Researcher: The target is an RNA methyltransferase from Flavobacterium, possibly just one domain: MPFDENNAQRIRTFLQHKEADFFEKKMFGGLVFMVDEKLCCGTRIDKKVGENLLLCRIDDKTYAEALERDDILPMPNAERPMKNYIFITENGWKRNQDLEFWLQKCLDFNPQAKSSKKK

The starting binder is a nanobody: QVQLVETGGGSVQAGDSLTLSCAASERVKNPFLVGWYRQVPGKEREPVAALEEQFGITNYADSVEGRFTISRDNAKNTMYLRMSSLKPEDTAVYYCAADDLYRRDEDGKYWGQGTQVTVSS

Numbering runs sequentially along each chain. Where does the nanobody sit?

Modeller: On target strands carrying Lys25, Met27, Met34 and Arg44, and on loops including Phe28 and the lysine-rich tail. All three CDR loops and some framework residues take part. Every structure and outcome here is computed, not measured.

Researcher: The first trial is p.Gln54Glu/p.Arg104Lys/p.Asp105Glu. Gln54 grazes target Leu39 and Met82, Arg104 meets target Phe23 and Glu37, and Asp105 has no steady partner. Is predicted binding better, or not?

Modeller: Not better; about unchanged, so the starting design stays. Glu54 packs on target Leu39 and hydrogen-bonds to Ser116, and Glu105 salt-bridges target Lys25, but Lys104 disengages. Gains and losses may cancel.

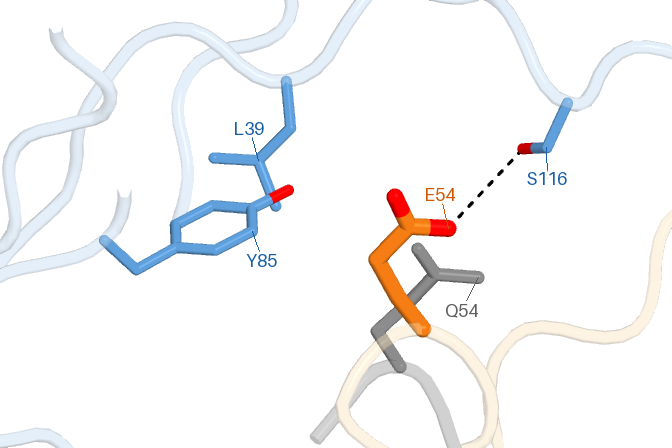
The binder's p.Gln54Glu near target Leu39, Tyr85 and Ser116, with the old side chain gray, the new orange and the target blue. Only one of the repeated predictions is pictured each time, with dashes for its possible hydrogen bonds; the text follows the consensus of the predictions, so the two can differ.

Researcher: Next is p.Leu101Gly/p.Arg103Leu. Leu101 rests on target Met34, and Arg103's backbone bonds to target Lys25. What does this do to the complex's predicted strength?

Modeller: Weakens it greatly, and no reliable placement emerges. Glycine may remove useful packing and loosen CDR3, though either replacement could be responsible.

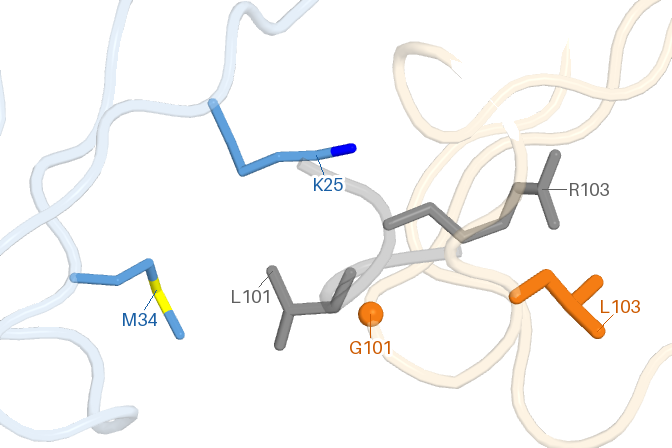
The binder's p.Leu101Gly/p.Arg103Leu, overlaid on the earlier pose, near target Lys25 and Met34.

Researcher: Take p.Lys29Pro/p.Arg104Lys/p.Glu106Ile. Lys29 contacts target Lys118 and Lys119, Arg104 meets target Phe23 and Glu37, and Glu106 brushes target Lys26. Would the modelled grip tighten or loosen?

Modeller: Neither, likely, so nothing carries forward. Ile106 packs on target Glu24 and Lys26, perhaps offsetting Pro29's reduced tail contact and the salt bridge Lys104 fails to make.

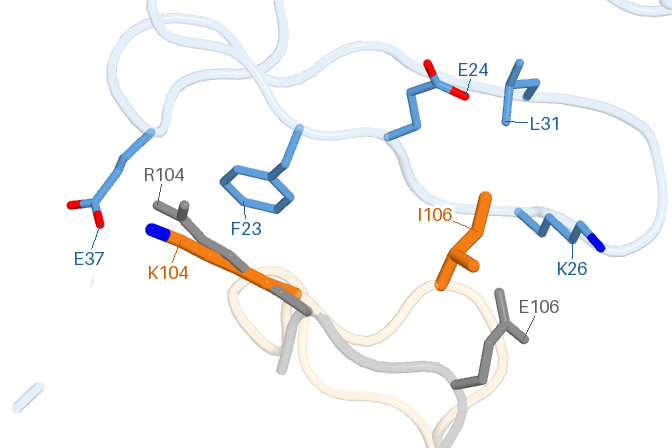
The binder's p.Arg104Lys/p.Glu106Ile near target Phe23, Glu24, Lys26 and Glu37.

Researcher: Consider p.Gln54Glu/p.Phe55Val/p.Glu106Ile. Gln54 and Glu106 touch lightly, while Phe55 nestles among target Met27, Val32, Leu39, Leu55, Met75, Met82 and Tyr85. What happens to predicted affinity?

Modeller: It rises, making this the best design so far. Glu54 reaches target Leu39 and Ser116, and Ile106 lies along target Glu24 to Lys26, bonding backbone to backbone. Val55 retains only target Met27, while binder Ile57 gains target Met75. A smaller residue at 55 may let its neighbours settle, but no replacement is isolated.

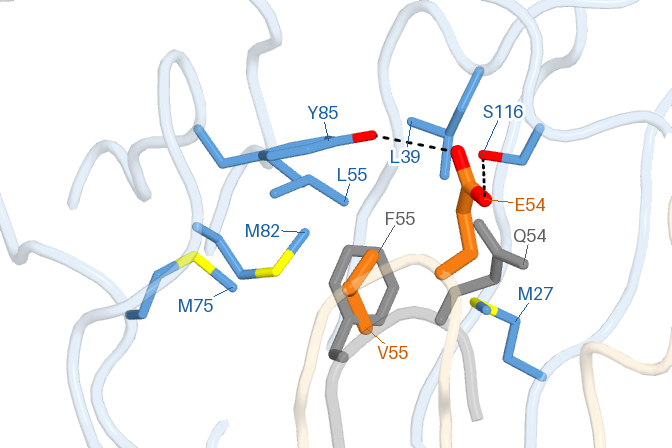
The binder's p.Gln54Glu/p.Phe55Val near target Met27, Leu39, Met75, Tyr85 and Ser116.

Researcher: In p.Glu54Pro/p.Leu101Asn, Glu54 starts against target Leu39 and Ser116, and Leu101 against target Lys25 and Met34. Should this bind worse than the best design so far?

Modeller: Yes, it is predicted to. Pro54 keeps target Leu39 but cannot bond to Ser116, and Asn101 keeps only target Met34. A polar amide probably suits methionine less than leucine does.

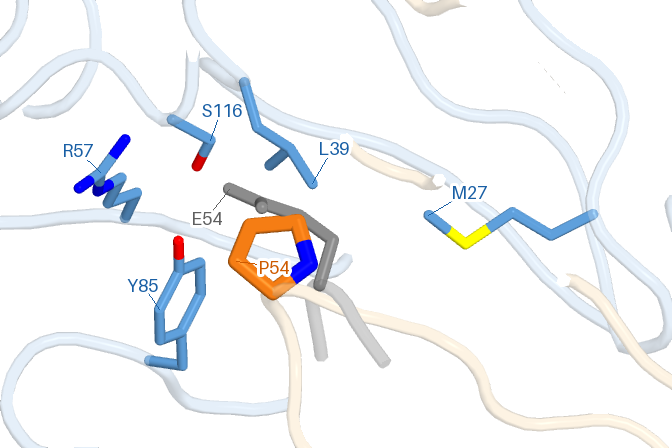
The binder's p.Glu54Pro near target Leu39, Tyr85 and Ser116.

Researcher: With p.Thr58Leu/p.Asp105Glu, Thr58 begins by skimming target Asn77, and Asp105's backbone bonds to target Lys25. Is predicted binding better, or not?

Modeller: Better, yes, and both carry forward. Leu58 packs on target Glu79, while Glu105 preserves the backbone bond. Leucine's longer reach is a plausible reason, though it isn't tested alone.

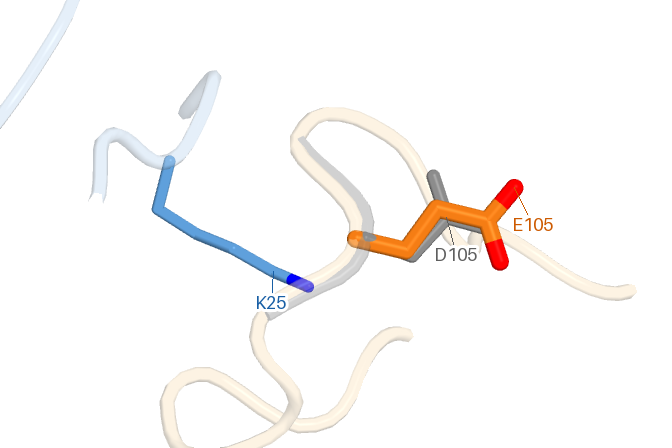
The binder's p.Asp105Glu beside target Lys25.

Researcher: Now p.Arg104Lys/p.Lys109Leu. Arg104 here salt-bridges target Asp21, bonds to Phe22's backbone and packs on Phe23; Lys109 has no lasting contact. What happens to the complex's computed strength?

Modeller: It weakens. Neither new residue holds the target steadily. Lysine may be unable to replace arginine's branched hydrogen bonding in this setting.

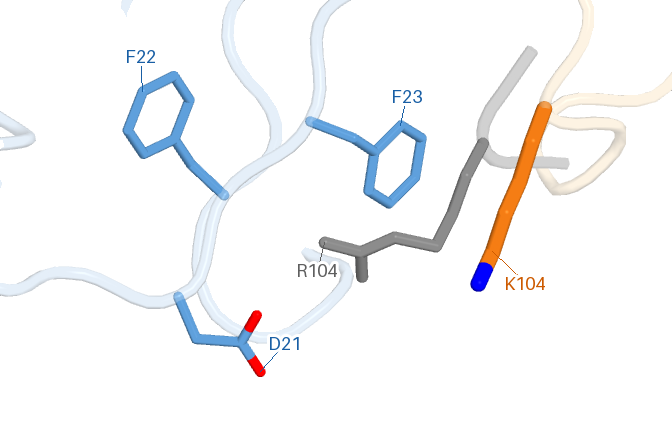
The binder's p.Arg104Lys near target Asp21, Phe22 and Phe23.

Researcher: Another trial is p.Pro31Leu/p.Arg104Lys. Pro31 has no steady partner, and Arg104 holds target Asp21 to Phe23. Would the predicted grip tighten or loosen?

Modeller: Loosen. Leu31 adds no contact, and Lys104 keeps only target Phe23. The lost polar bonds may matter, as may removing proline's stiffness from CDR1.

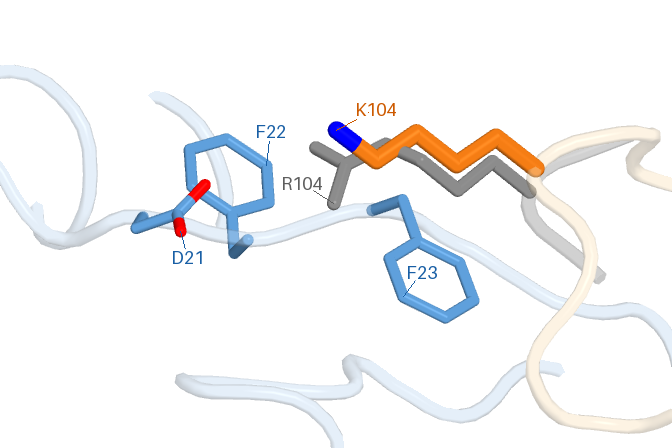
The binder's p.Arg104Lys beside target Asp21, Phe22 and Phe23.

Researcher: Then p.Ala50Met/p.Glu52Tyr/p.Asn59Tyr. All three original residues touch target Phe28. Glu52 also packs on target Met27, bonds to Gly29's backbone and salt-bridges Arg44. What does this do to predicted affinity?

Modeller: Lowers it sharply, and the pose shifts. Tyr52 retains the packing but neither polar link, while Met50 and Tyr59 leave target Phe28. The added bulk probably crowds the space that ring occupies.

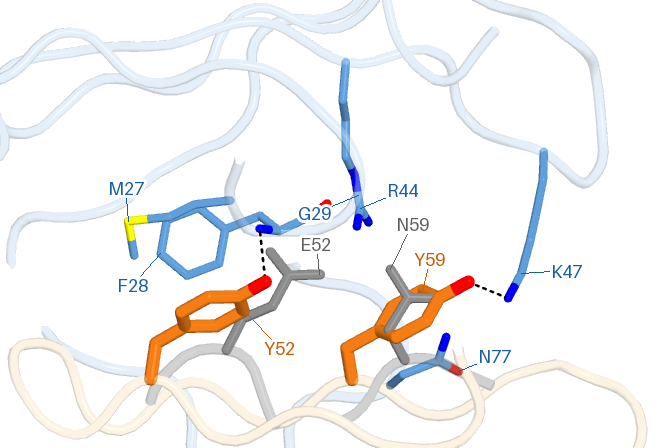
The binder's p.Glu52Tyr/p.Asn59Tyr near target Met27, Phe28, Gly29 and Arg44.

Researcher: For p.Glu54Phe/p.Ile57Leu, Glu54 starts on target Leu39 and Ser116, and Ile57 on target Met75 and Phe87. Should this variant bind worse than the best design so far?

Modeller: Yes, worse by prediction. Leu57 keeps the same partners. Phe54 packs on target Met34 and Leu39 but, like proline, lacks the Ser116 bond, suggesting that extra packing doesn't substitute for it.

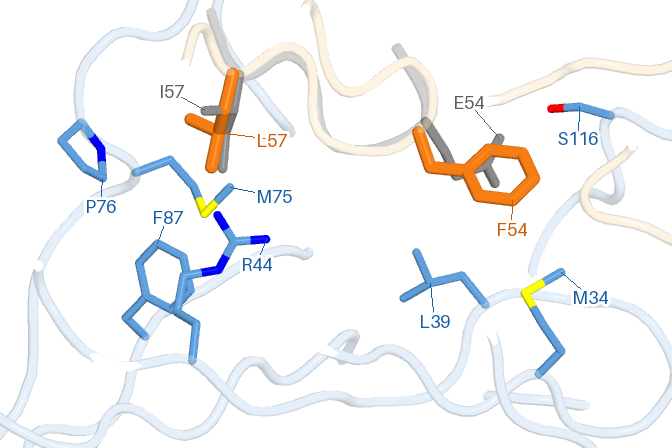
The binder's p.Glu54Phe/p.Ile57Leu near target Met34, Leu39, Met75, Phe87 and Ser116.

Researcher: Next comes p.Glu52Asp/p.Glu105Arg. Glu52 engages target Met27 to Gly29 and Arg44, and Glu105's backbone bonds to target Lys25. Is predicted binding better, or not?

Modeller: Not. It's far worse. Asp52 keeps only target Met27, so the same charge on a shorter side chain apparently cannot reach Arg44. Arg105 retains the backbone bond, though its charge may be unwelcome near the target's lysines.

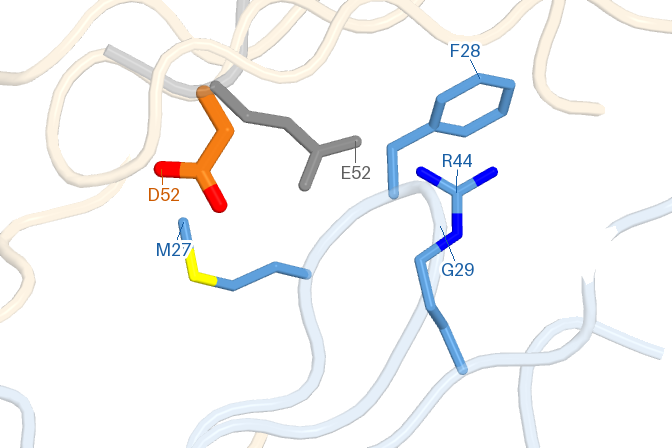
The binder's p.Glu52Asp near target Met27, Phe28, Gly29 and Arg44.

Researcher: Take p.Asp100Gly/p.Tyr102His/p.Gly108Gln. Asp100's backbone bonds to target Lys25, which Gly108 grazes; Tyr102 spans target Met34, Glu37, Ser116 and Lys117. What happens to the complex's modelled strength?

Modeller: It weakens. Gly100 and Gln108 are disengaged, and His102 makes only a backbone bond to target Lys25. Binder Asp99 and Arg104 lose their salt bridges too, suggesting a wider disturbance of CDR3.

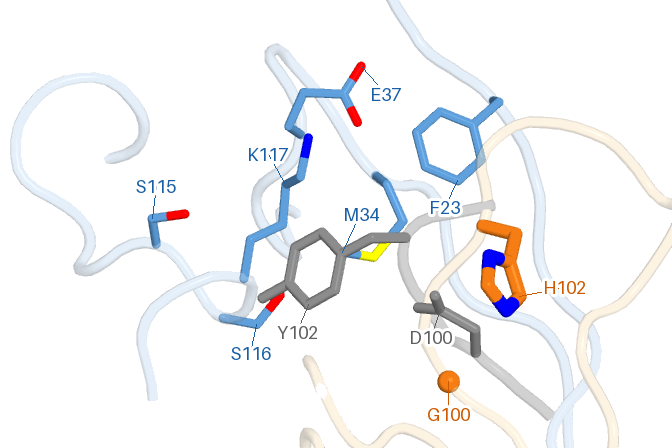
The binder's p.Asp100Gly/p.Tyr102His near target Met34, Glu37, Ser116 and Lys117.

Researcher: In p.Asp99Tyr/p.Arg104Leu, Asp99 initially pairs with target Lys25, and Arg104 with target Asp21 to Phe23. Would the predicted grip tighten or loosen?

Modeller: Loosen greatly, with no dependable binding arrangement. Neither new side chain can form a salt bridge, which plausibly leaves CDR3 poorly anchored.

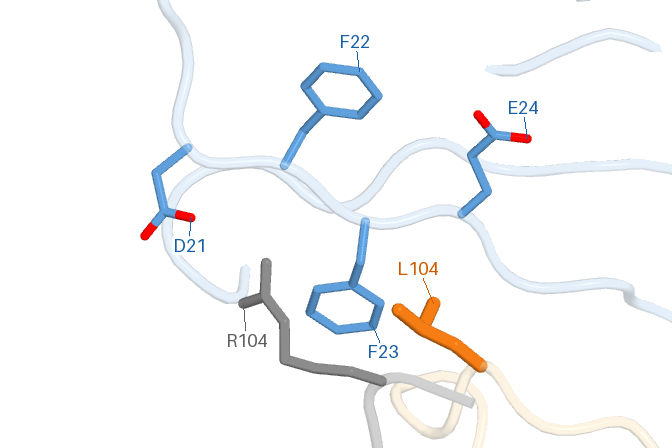
The binder's p.Arg104Leu, overlaid on the earlier pose, near target Asp21 to Glu24.

Researcher: Consider p.Ala50Tyr/p.Leu58Ala/p.Arg104Tyr. Ala50 touches target Phe28, Leu58 target Glu79, and Arg104 target Asp21 to Phe23. What does this do to expected affinity?

Modeller: Lowers it steeply, and the binder's position is uncertain. Crowding at 50, reduced packing at 58 and lost charge at 104 could each contribute.

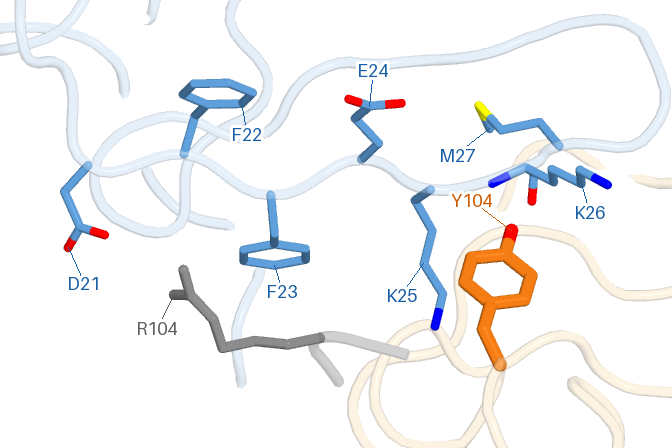
The binder's p.Arg104Tyr, overlaid on the earlier pose, near target Asp21 to Met27.

Researcher: Now p.Val28Ile/p.Tyr102Ser/p.Arg104Lys. Val28 has no steady partner, Tyr102 spans target Met34, Glu37, Ser116 and Lys117, and Arg104 holds target Asp21 to Phe23. Should this bind worse than the best design so far?

Modeller: No, it is predicted to bind better, and all three carry forward. Ile28 and Ser102 make no lasting contact. Lys104 packs on target Phe23 and salt-bridges Glu37, while binder Phe32 gains target Lys26, Met27 and Val32. Removing tyrosine may open Glu37 to lysine, which could explain why Lys104 fares differently here, but the contacts don't settle it.

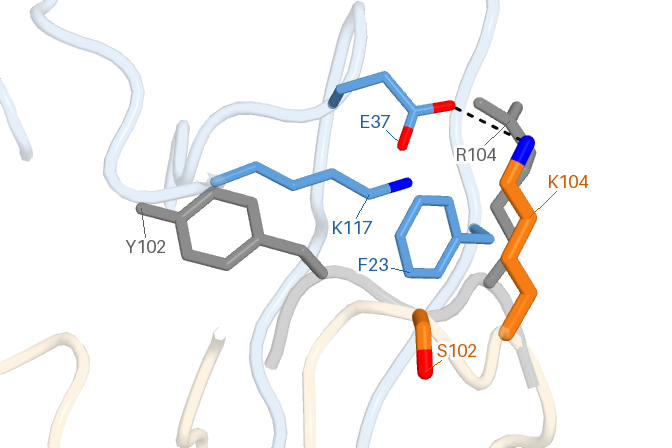
The binder's p.Tyr102Ser/p.Arg104Lys, with the old binder overlaid on the new pose, near target Phe23, Glu37 and Lys117.

Researcher: With p.Asn30Ser/p.Leu58Gly/p.Asp100Glu, Asn30 starts on target Lys117 and Lys118, Leu58 on target Asn77 and Glu79, and Asp100 just brushes target Lys25. Is predicted binding better, or not?

Modeller: Not. It's much worse. Ser30 loses the bond to target Lys118's backbone, Gly58 merely skims target Asn77, and Glu100 is disengaged. Binder Leu33 also leaves target Met27 and Phe28, so weakening the edges may unsettle the centre.

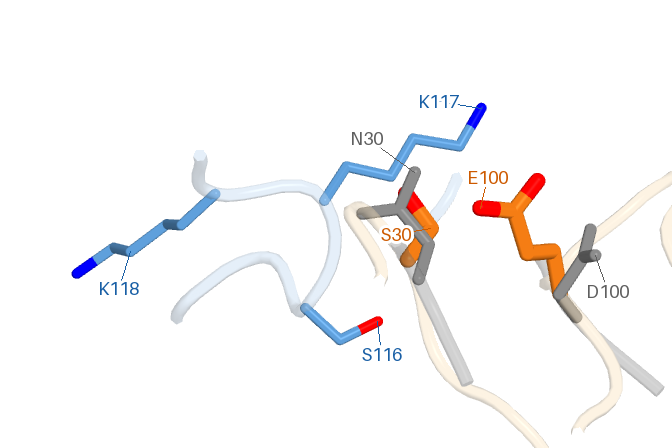
The binder's p.Asn30Ser/p.Asp100Glu, shown with target Ser116, Lys117 and Lys118.

Researcher: Then p.Lys29Pro/p.Val34Ile. Lys29 now only grazes target Lys118 and Lys119, and Val34 has no steady contact. What happens to the complex's predicted strength?

Modeller: Nothing notable, so neither is kept. Neither new residue engages the target, and binder Asn30 loses its bond to target Lys118. Those tail contacts seem to contribute little.

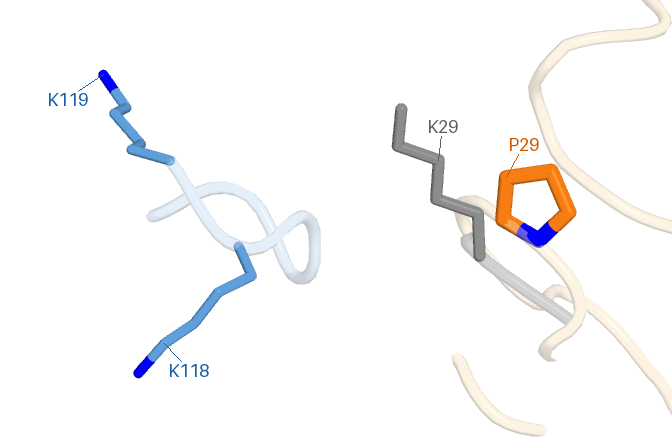
The binder's p.Lys29Pro near target Lys118 and Lys119.

Researcher: Take p.Phe32Asp/p.Arg103Glu/p.Ile106Trp. Phe32 covers target Lys25 to Met27 and Val32, Arg103's backbone bonds to target Lys25, and Ile106 lines target Glu24 to Lys26 and Leu31. Would the modelled grip tighten or loosen?

Modeller: Loosen drastically. All three positions lose hold. Aspartate probably suits the partly hydrophobic patch poorly, and tryptophan may be too bulky beside the strand.

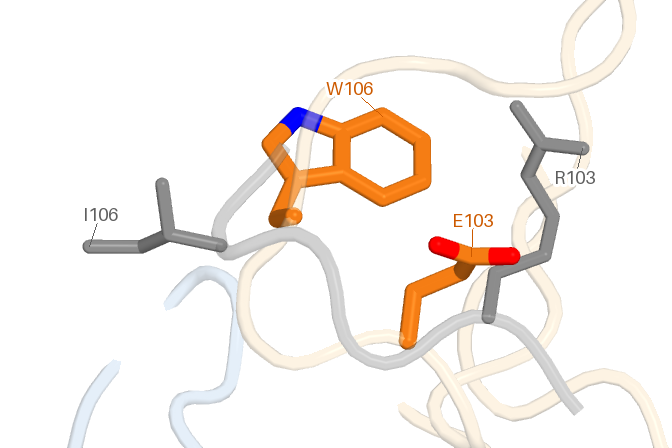
The binder's p.Arg103Glu/p.Ile106Trp, with the old binder overlaid on the new pose and no target residue close enough to draw.

Researcher: Which design is best overall?

Modeller: The one carrying p.Val28Ile/p.Gln54Glu/p.Phe55Val/p.Thr58Leu/p.Tyr102Ser/p.Arg104Lys/p.Asp105Glu/p.Glu106Ile. It is predicted to bind far better than the start, with a confidently modelled interface.

Its sequence is: QVQLVETGGGSVQAGDSLTLSCAASERIKNPFLVGWYRQVPGKEREPVAALEEEVGILNYADSVEGRFTISRDNAKNTMYLRMSSLKPEDTAVYYCAADDLSRKEIDGKYWGQGTQVTVSS

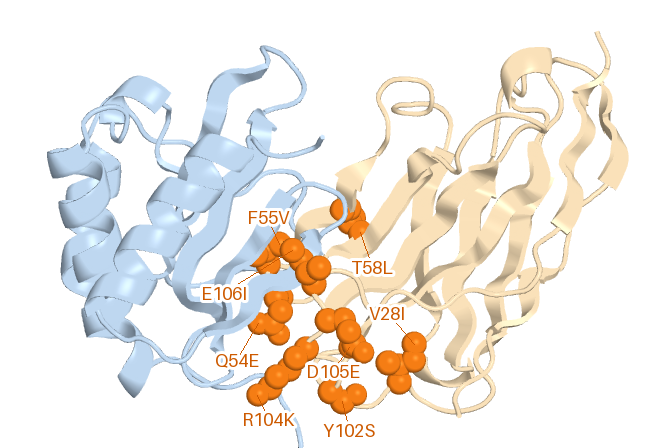
The whole final complex, target pale blue and binder pale orange, with side chains that differ from the start as orange spheres.

Researcher: What does this target want from a binder?

Modeller: The predictions favor hydrophobic packing secured by well-placed charges, though grouped replacements make single-position lessons tentative. Around target Met27 and Phe28, they favor binder Phe32, Leu33, a small residue at 50 and a glutamate at 52 long enough to reach target Arg44. CDR2 does well with Glu54 bonding to target Ser116, compact Val55, and Ile57 and Leu58 against the target's Met75 to Glu79 loop.

In CDR3, they favor Asp99 facing target Lys25, Leu101 on target Met34, Ile106 along the target strand, and a positive residue at 104: arginine alongside Tyr102, or lysine alongside Ser102. They disfavor bulk around target Phe28, shortening or neutralizing Glu52, trimming Leu58 or Leu101, and putting charge at 32. More contact is not always predicted to help, since both Phe55 and Tyr102 give way to smaller residues in improved designs.